Scientist: The target is a bacterial DUF5348 domain-containing protein: MKRQGTMVTDEDSGRMDIRFGLLDYYGGLHCGECLDVLIDGEWVPTRIEMRDGWFLVGIQTDQLAGLIVRI

The starting nanobody, numbered sequentially along its chain, is: QWQLVESGGGLVQAGGSLRLSCTASGRSFSTYDLGWYRQTAGNEREWVAYIDRLGNTGYADSVKGRFTISRDNAKNTVYLQMNSLKPEDTAVYYCAAVDERTRARDSSESSVSWGQGTPVTVSS

Folding the sequences together gives this model.
Amino acid sequence: MKRQGTMVTDEDSGRMDIRFGLLDYYGGLHCGECLDVLIDGEWVPTRIEMRDGWFLVGIQTDQLAGLIVRI
Amino acid sequence: QWQLVESGGGLVQAGGSLRLSCTASGRSFSTYDLGWYRQTAGNEREWVAYIDRLGNTGYADSVKGRFTISRDNAKNTVYLQMNSLKPEDTAVYYCAAVDERTRARDSSESSVSWGQGTPVTVSS
């Protein structure tokens, strides 16, 4: 069963992460990891990658932090 | 000198509402992620809700749709609005504040500040 959380930045590692609770995190996302992102009420499958910044393949957004995701 | 003081707990009938507050002295909440935990006798503290410094929130499944966390940085206060209370919500509620860098556990000092707790009893 997938866990829902909020995408956050980890400034110490430079990675994106997913927050499930105040002290509960996924542990840092790596290139090629698949997840679903909630867009306009629908879950959209995607993959996180890194080029000139982290991005979700096929998803246009100004920033990743704050997106509702599940993995 | 940094202190977190909870208030707003008490006795309430099932179906009722309470609003908990947690006010900090000595430091600003503005750079902290905030949360509420609760604890029943003989058990570990259970996470209830968080609100980060940007206003993003998260809730435990057991309280989703019934509880709302909010923050007022100008008043240095975090709130927990608890609606549709159930006897299962009976616990001592603690506010928590964590440094924004708490997640960097492999090389940095993590810091979690706890309040003293405010008891909530929900009678059937």

Colleague: All the structures and binding outcomes we discuss are computed predictions, not measurements.

Scientist: What happens with arginine 103 to proline and alanine 104 to serine, in the binder's CDR3?

Colleague: Predicted binding is about the same, so the baseline stays. Arg103 rests against target Asp10 and Tyr25 and forms salt bridges with Asp10 and Asp17, whereas proline only grazes target Asp12. Binder position 104 trades a faint contact with Asp12 for one with Asp10. Those salt bridges appear dispensable.

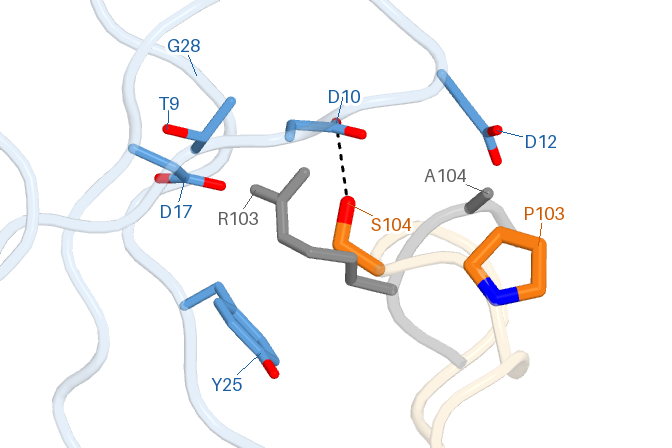
Arginine 103 to proline and alanine 104 to serine near target Asp10, Asp12, Asp17 and Tyr25, with old side chains gray, new ones orange and target residues blue. Throughout, dashed lines are the polar contacts of just the one model drawn; the discussion ignores those that don't recur across predictions.

Scientist: And leucine 34 to tryptophan in CDR1, with tyrosine 50 to valine in CDR2?

Colleague: That variant is predicted to bind far worse. In the baseline, Tyr50 hydrogen-bonds to target Thr6 and lies across Arg19, Gly21 and Leu22, while binder Leu34 just brushes Leu22. The variant has no reliable placement on the target, so its contacts can't be read.

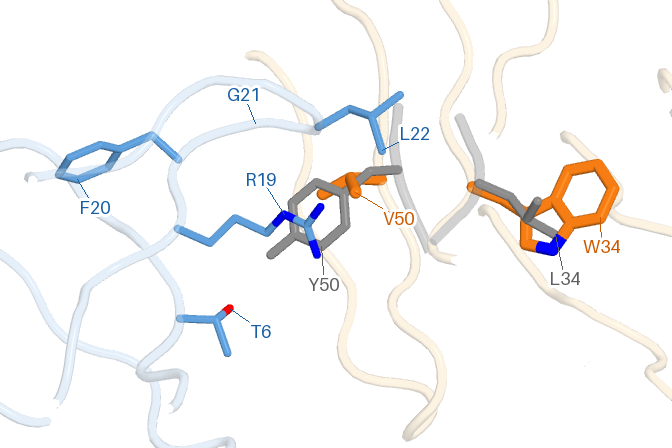
Tyrosine 50 to valine and leucine 34 to tryptophan, with target Thr6 and Arg19 through Leu22.

Scientist: What about tyrosine 50 to valine alone?

Colleague: It is predicted to bind worse, again without a trustworthy pose. Valine is probably too short to cover the surface under the ring. The drop is smaller than with the pair, suggesting that tryptophan at binder position 34 adds harm of its own.

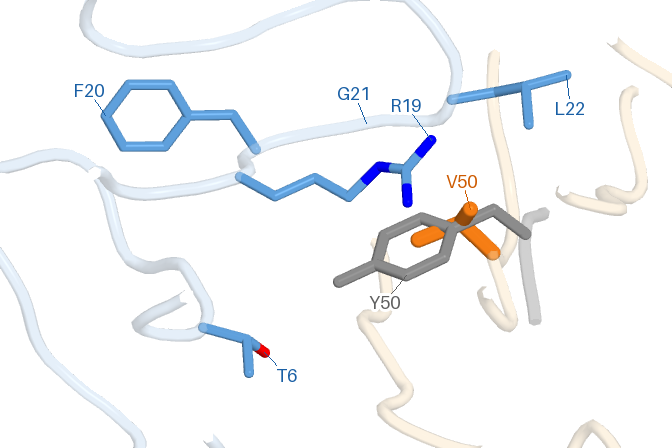
Tyrosine 50 to valine beside target Thr6, Arg19, Gly21 and Leu22.

Scientist: Suppose we take tyrosine 50 to arginine, plus alanine 96 to tyrosine in CDR3?

Colleague: The prediction is much weaker binding, with no dependable arrangement of the complex. Arginine would bring a positive charge near target Arg19, and tyrosine adds bulk where binder Ala96 lightly meets target Leu22. Either could hurt, and this variant doesn't separate them.

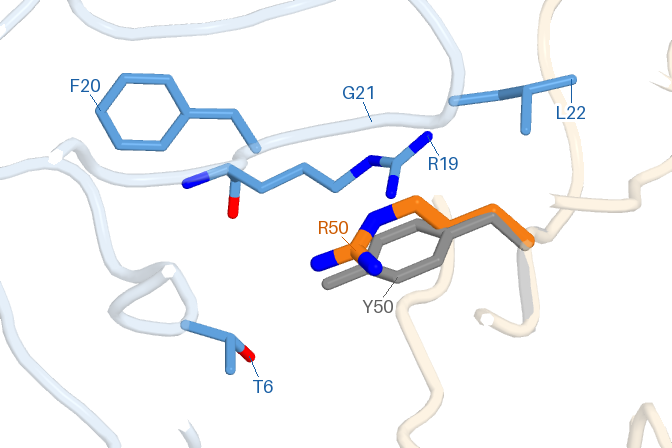
Tyrosine 50 to arginine, laid onto the earlier pose near target Thr6, Arg19 and Leu22.

Scientist: How does tyrosine 50 to tryptophan fare?

Colleague: It is predicted to bind more tightly and becomes the baseline. Trp50 keeps the packing against target Arg19, Gly21 and Leu22, and presses on Thr6 instead of hydrogen-bonding to it. Binder Asn56 loosens its contact with Thr6. Since glycine leaves the target strand exposed, a broader flat ring plausibly covers it well enough to outweigh those losses.

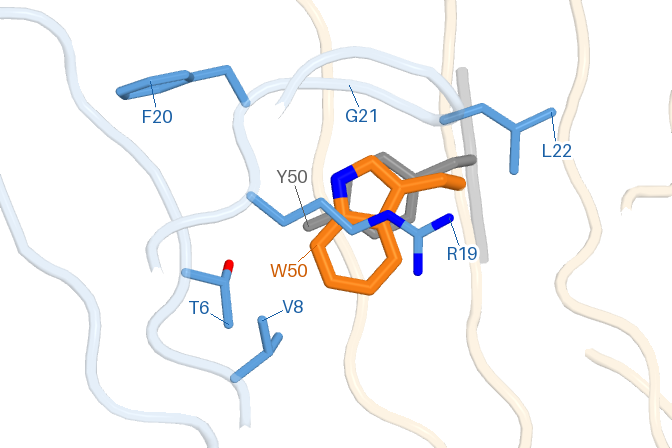
Tyrosine 50 to tryptophan, with target Thr6, Val8 and Arg19 through Leu22.

Scientist: What does valine 112 to tryptophan do in CDR3?

Colleague: This variant is predicted to bind more weakly, so valine stays. Val112 sits against target Leu23, and tryptophan reaches both Leu22 and Leu23. The added contact doesn't explain the loss, though such a large ring may be awkward to accommodate.

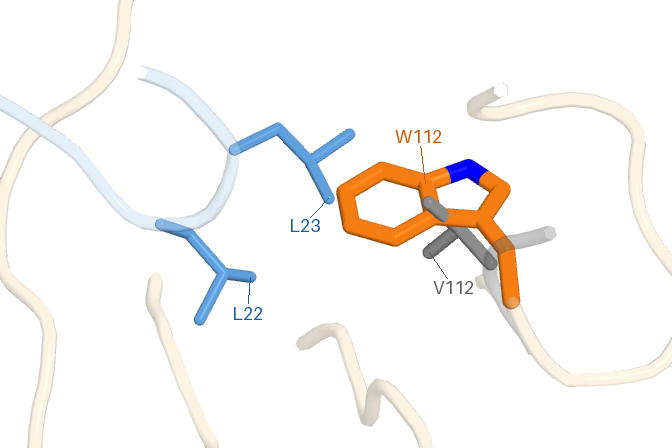
Valine 112 to tryptophan next to target Leu22 and Leu23.

Scientist: And alanine 104 to isoleucine, in the same loop?

Colleague: Predicted binding hardly changes, and the substitution isn't kept. In this baseline, Ala104 skims target Leu23 and Tyr25. Isoleucine settles against Leu23, a reasonable hydrophobic pairing that seems to add little.

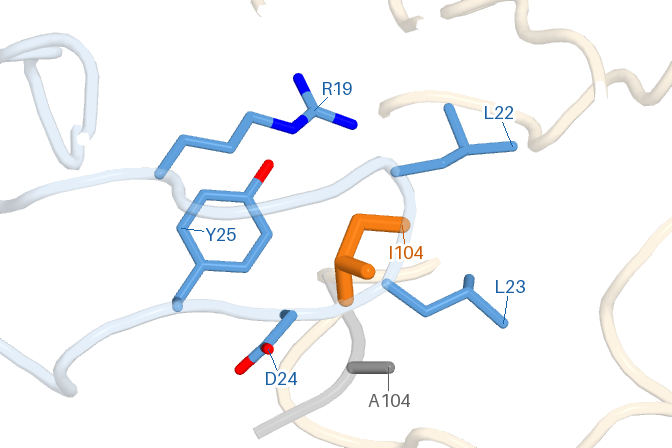
Alanine 104 to isoleucine near target Leu22, Leu23 and Tyr25.

Scientist: Back in CDR2, what about asparagine 56 to tyrosine?

Colleague: That is predicted to bind better, and it joins Trp50 in the baseline. Asn56 makes only glancing contact with target Thr6, Ala65 and Gly66. Tyrosine lies against Ala65 and Gly66 and hydrogen-bonds to target Gln63. Those small residues likely offer a surface that a larger, less polar side chain can cover.

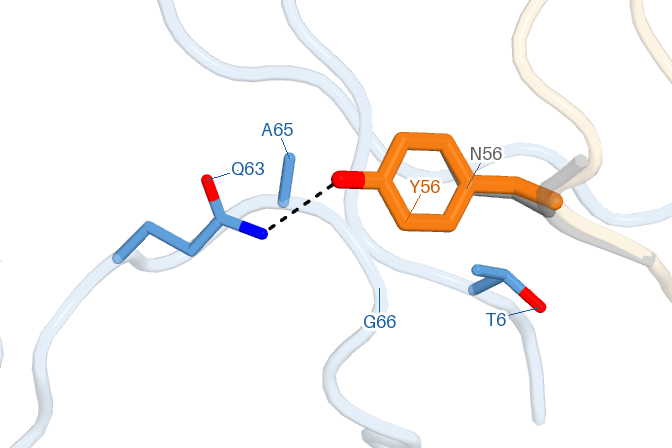
Asparagine 56 to tyrosine, with target Thr6, Gln63, Ala65 and Gly66.

Scientist: What if tryptophan 50 to tyrosine is combined with arginine 103 to proline?

Colleague: The pair is predicted to bind far worse and is dropped. Tyr50 still covers target Arg19, Gly21 and Leu22, but not Thr6. Pro103 keeps contact with target Tyr25 while losing the salt bridges to Asp10 and Asp17. The hydrogen bond from binder Lys64 to target Gln4 also goes. Earlier variants make the loss of tryptophan the likelier cause, but it isn't isolated here.

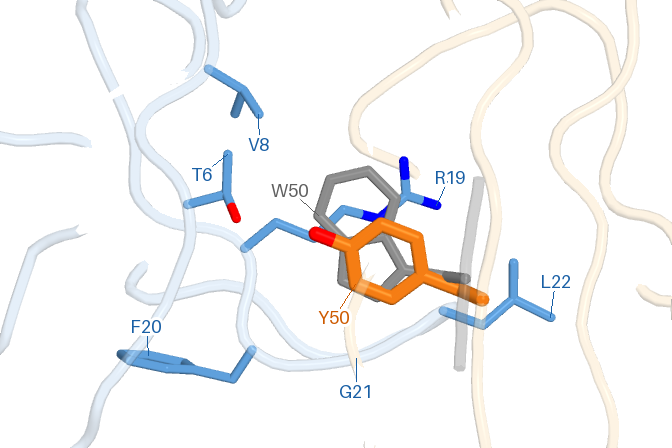
Tryptophan 50 to tyrosine beside target Thr6, Arg19, Gly21 and Leu22.

Scientist: How about glycine 58 to glutamate, in CDR2?

Colleague: Much weaker binding is predicted, so glycine stays. Gly58 sits just within reach of target Thr6. With glutamate, the binder adopts a different pose, where the new side chain forms a salt bridge with target Arg3 but approaches the like charge of Asp24. The original pose may have no room for it.

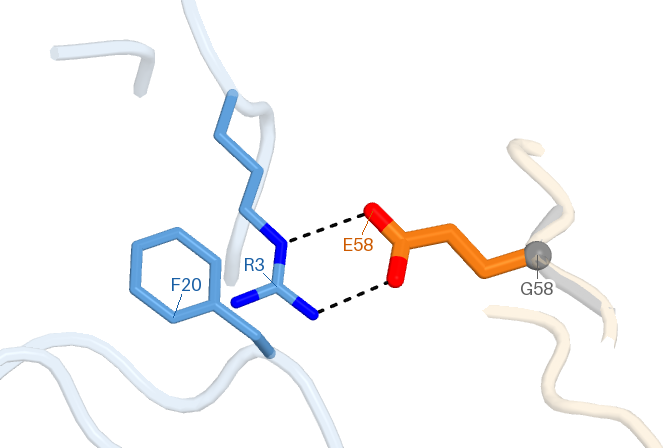
Glycine 58 to glutamate, with the old binder laid onto the new pose near target Arg3 and Phe20.

Scientist: And arginine 105 to proline, in CDR3?

Colleague: It is predicted to bind about as well as the baseline, which stands. Neither side chain has a lasting contact with the target, and the loop apparently tolerates proline's stiffness.

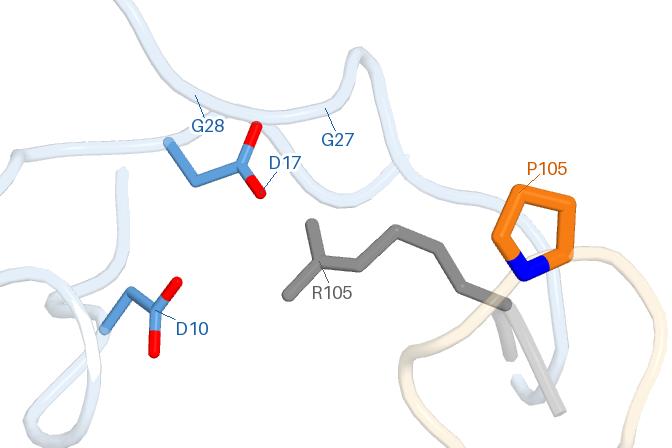
Arginine 105 to proline, with target Asp10, Asp17, Gly27 and Gly28.

Scientist: What comes of tyrosine 56 to leucine together with valine 112 to leucine?

Colleague: This variant is predicted to bind more tightly, and both substitutions enter the baseline. Leu56 keeps the packing on target Ala65 and Gly66 without the hydrogen bond to Gln63. Binder Leu112 reaches target Leu22 as well as Leu23.

Other CDR3 contacts shift too. Binder Glu100 gains a salt bridge with target Arg19, and both packs against and hydrogen-bonds to Tyr25. Binder Arg103 gives up Tyr25 and its salt bridges to target Asp10 and Asp17. Neither leucine can take the credit alone.

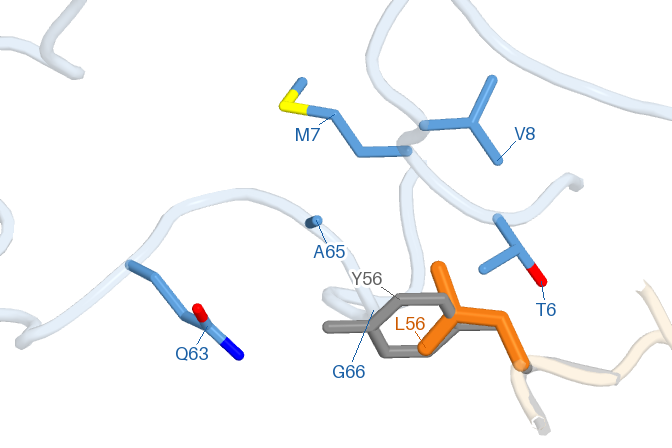
Tyrosine 56 to leucine near target Gln63, Ala65 and Gly66.

Scientist: What about glycine 35 to leucine in CDR1, with aspartate 52 to glutamate in CDR2?

Colleague: Together they are predicted to bind far worse, and neither is kept. Binder Gly35 and Asp52 only graze target Leu22 and Arg19, respectively, and the variant can't be placed with confidence. Larger side chains may crowd the center of the interface, but which matters more is unclear.

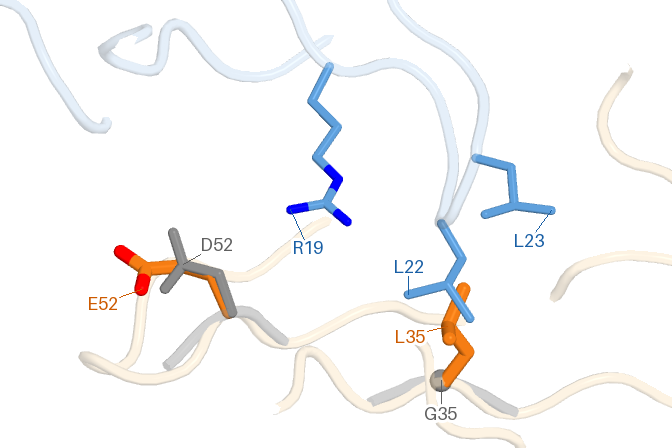
Aspartate 52 to glutamate and glycine 35 to leucine, laid onto the earlier pose by target Arg19, Leu22 and Leu23.

Scientist: What does arginine 103 to proline do by itself?

Colleague: Predicted binding is essentially unchanged, so the baseline keeps arginine. Arg103 now leans on target Leu23, while proline makes no consistent contact. Binder Asp33 loses its packing on target Arg19, Glu100 its salt bridge there, and binder Val98 its contact with Leu23. In possible compensation, binder Ala104 meets target Tyr25, and binder Arg105 rests on target Asp10 and forms a salt bridge with Asp17.

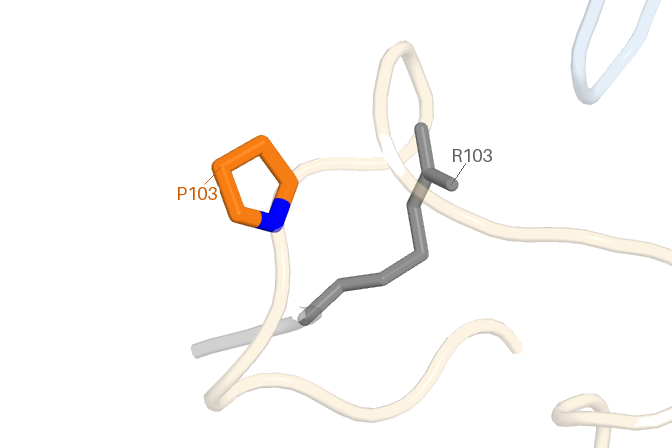
Arginine 103 to proline, with the old binder laid onto the new pose and no target residue close enough to draw.

Scientist: And alanine 96 to tyrosine on its own?

Colleague: It is predicted to bind worse, so alanine remains. Tyrosine presses on target Leu22, which alanine scarcely reaches, but binder Leu112 loses its hold on that residue. Binder Glu100 and Arg103 also stop packing against target Tyr25 and Leu23, respectively. The ring seems to gain its contact at its neighbors' expense.

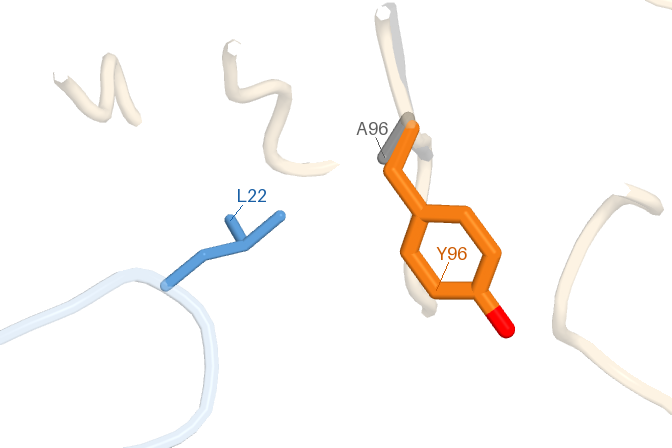
Alanine 96 to tyrosine beside target Leu22.

Scientist: How does leucine 56 to glutamate compare?

Colleague: Weaker binding is predicted, and leucine stays. Glutamate only brushes target Gln63, Ala65 and Gly66, giving up leucine's close packing on the latter pair. A charged group probably suits that patch poorly, and a new salt bridge from binder Arg53 to target Glu11 doesn't make up the difference.

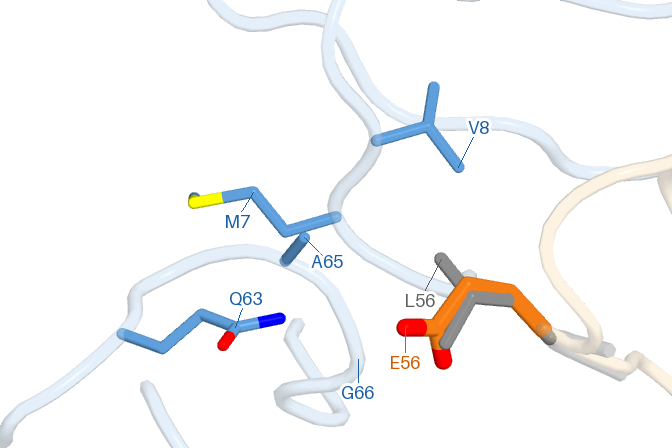
Leucine 56 to glutamate, with target Gln63, Ala65 and Gly66.

Scientist: Which variant comes out best overall?

Colleague: The one carrying tyrosine 50 to tryptophan, asparagine 56 to leucine and valine 112 to leucine. It is predicted to bind far better than the start, with a confidently modelled interface.

Its sequence is: QWQLVESGGGLVQAGGSLRLSCTASGRSFSTYDLGWYRQTAGNEREWVAWIDRLGLTGYADSVKGRFTISRDNAKNTVYLQMNSLKPEDTAVYYCAAVDERTRARDSSESSLSWGQGTPVTVSS

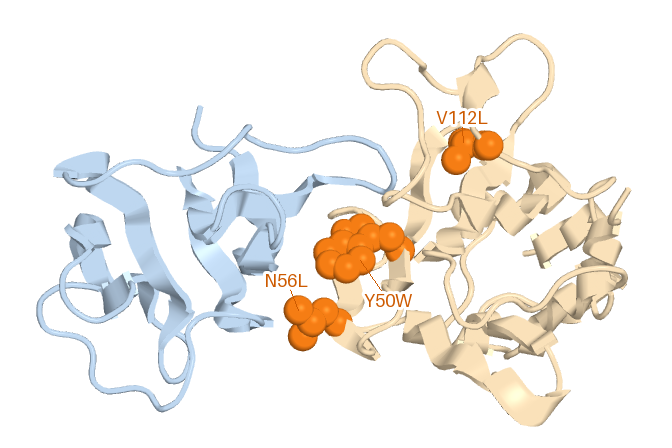
The whole final complex, with the target pale blue, the binder pale orange and side chains that differ from the start as orange spheres.

Scientist: So what does this target want from a binder?

Colleague: The predictions favor aromatic and hydrophobic cover over target Arg19 through Leu23. Binder position 50 does best with a broad ring, tryptophan, which also reaches target Thr6. From the framework, Trp47 covers target Phe20 and Gly21, and Tyr37 meets target Leu22. Medium aliphatic side chains at binder positions 98 and 112 contact both target leucines, while position 56 favors leucine or tyrosine against target Ala65 and Gly66.

Polar contacts surround that core, though their individual worth is untested. Binder Asp33 and Glu100 pair with target Arg19, and the binder's Glu100, Lys64 and Thr57 backbone hydrogen-bond to target Tyr25, Gln4 and Thr6, respectively. Binder positions 103 to 105 look tolerant.

In the binder, the predictions argue against valine at 50, glutamate at 56 or 58, and large rings at 96 or 112. Arginine at 50 and larger residues at 34, 35 and 52 are also suspect, though seen only in pairs. Added bulk seems to help only where it fits without disturbing the core.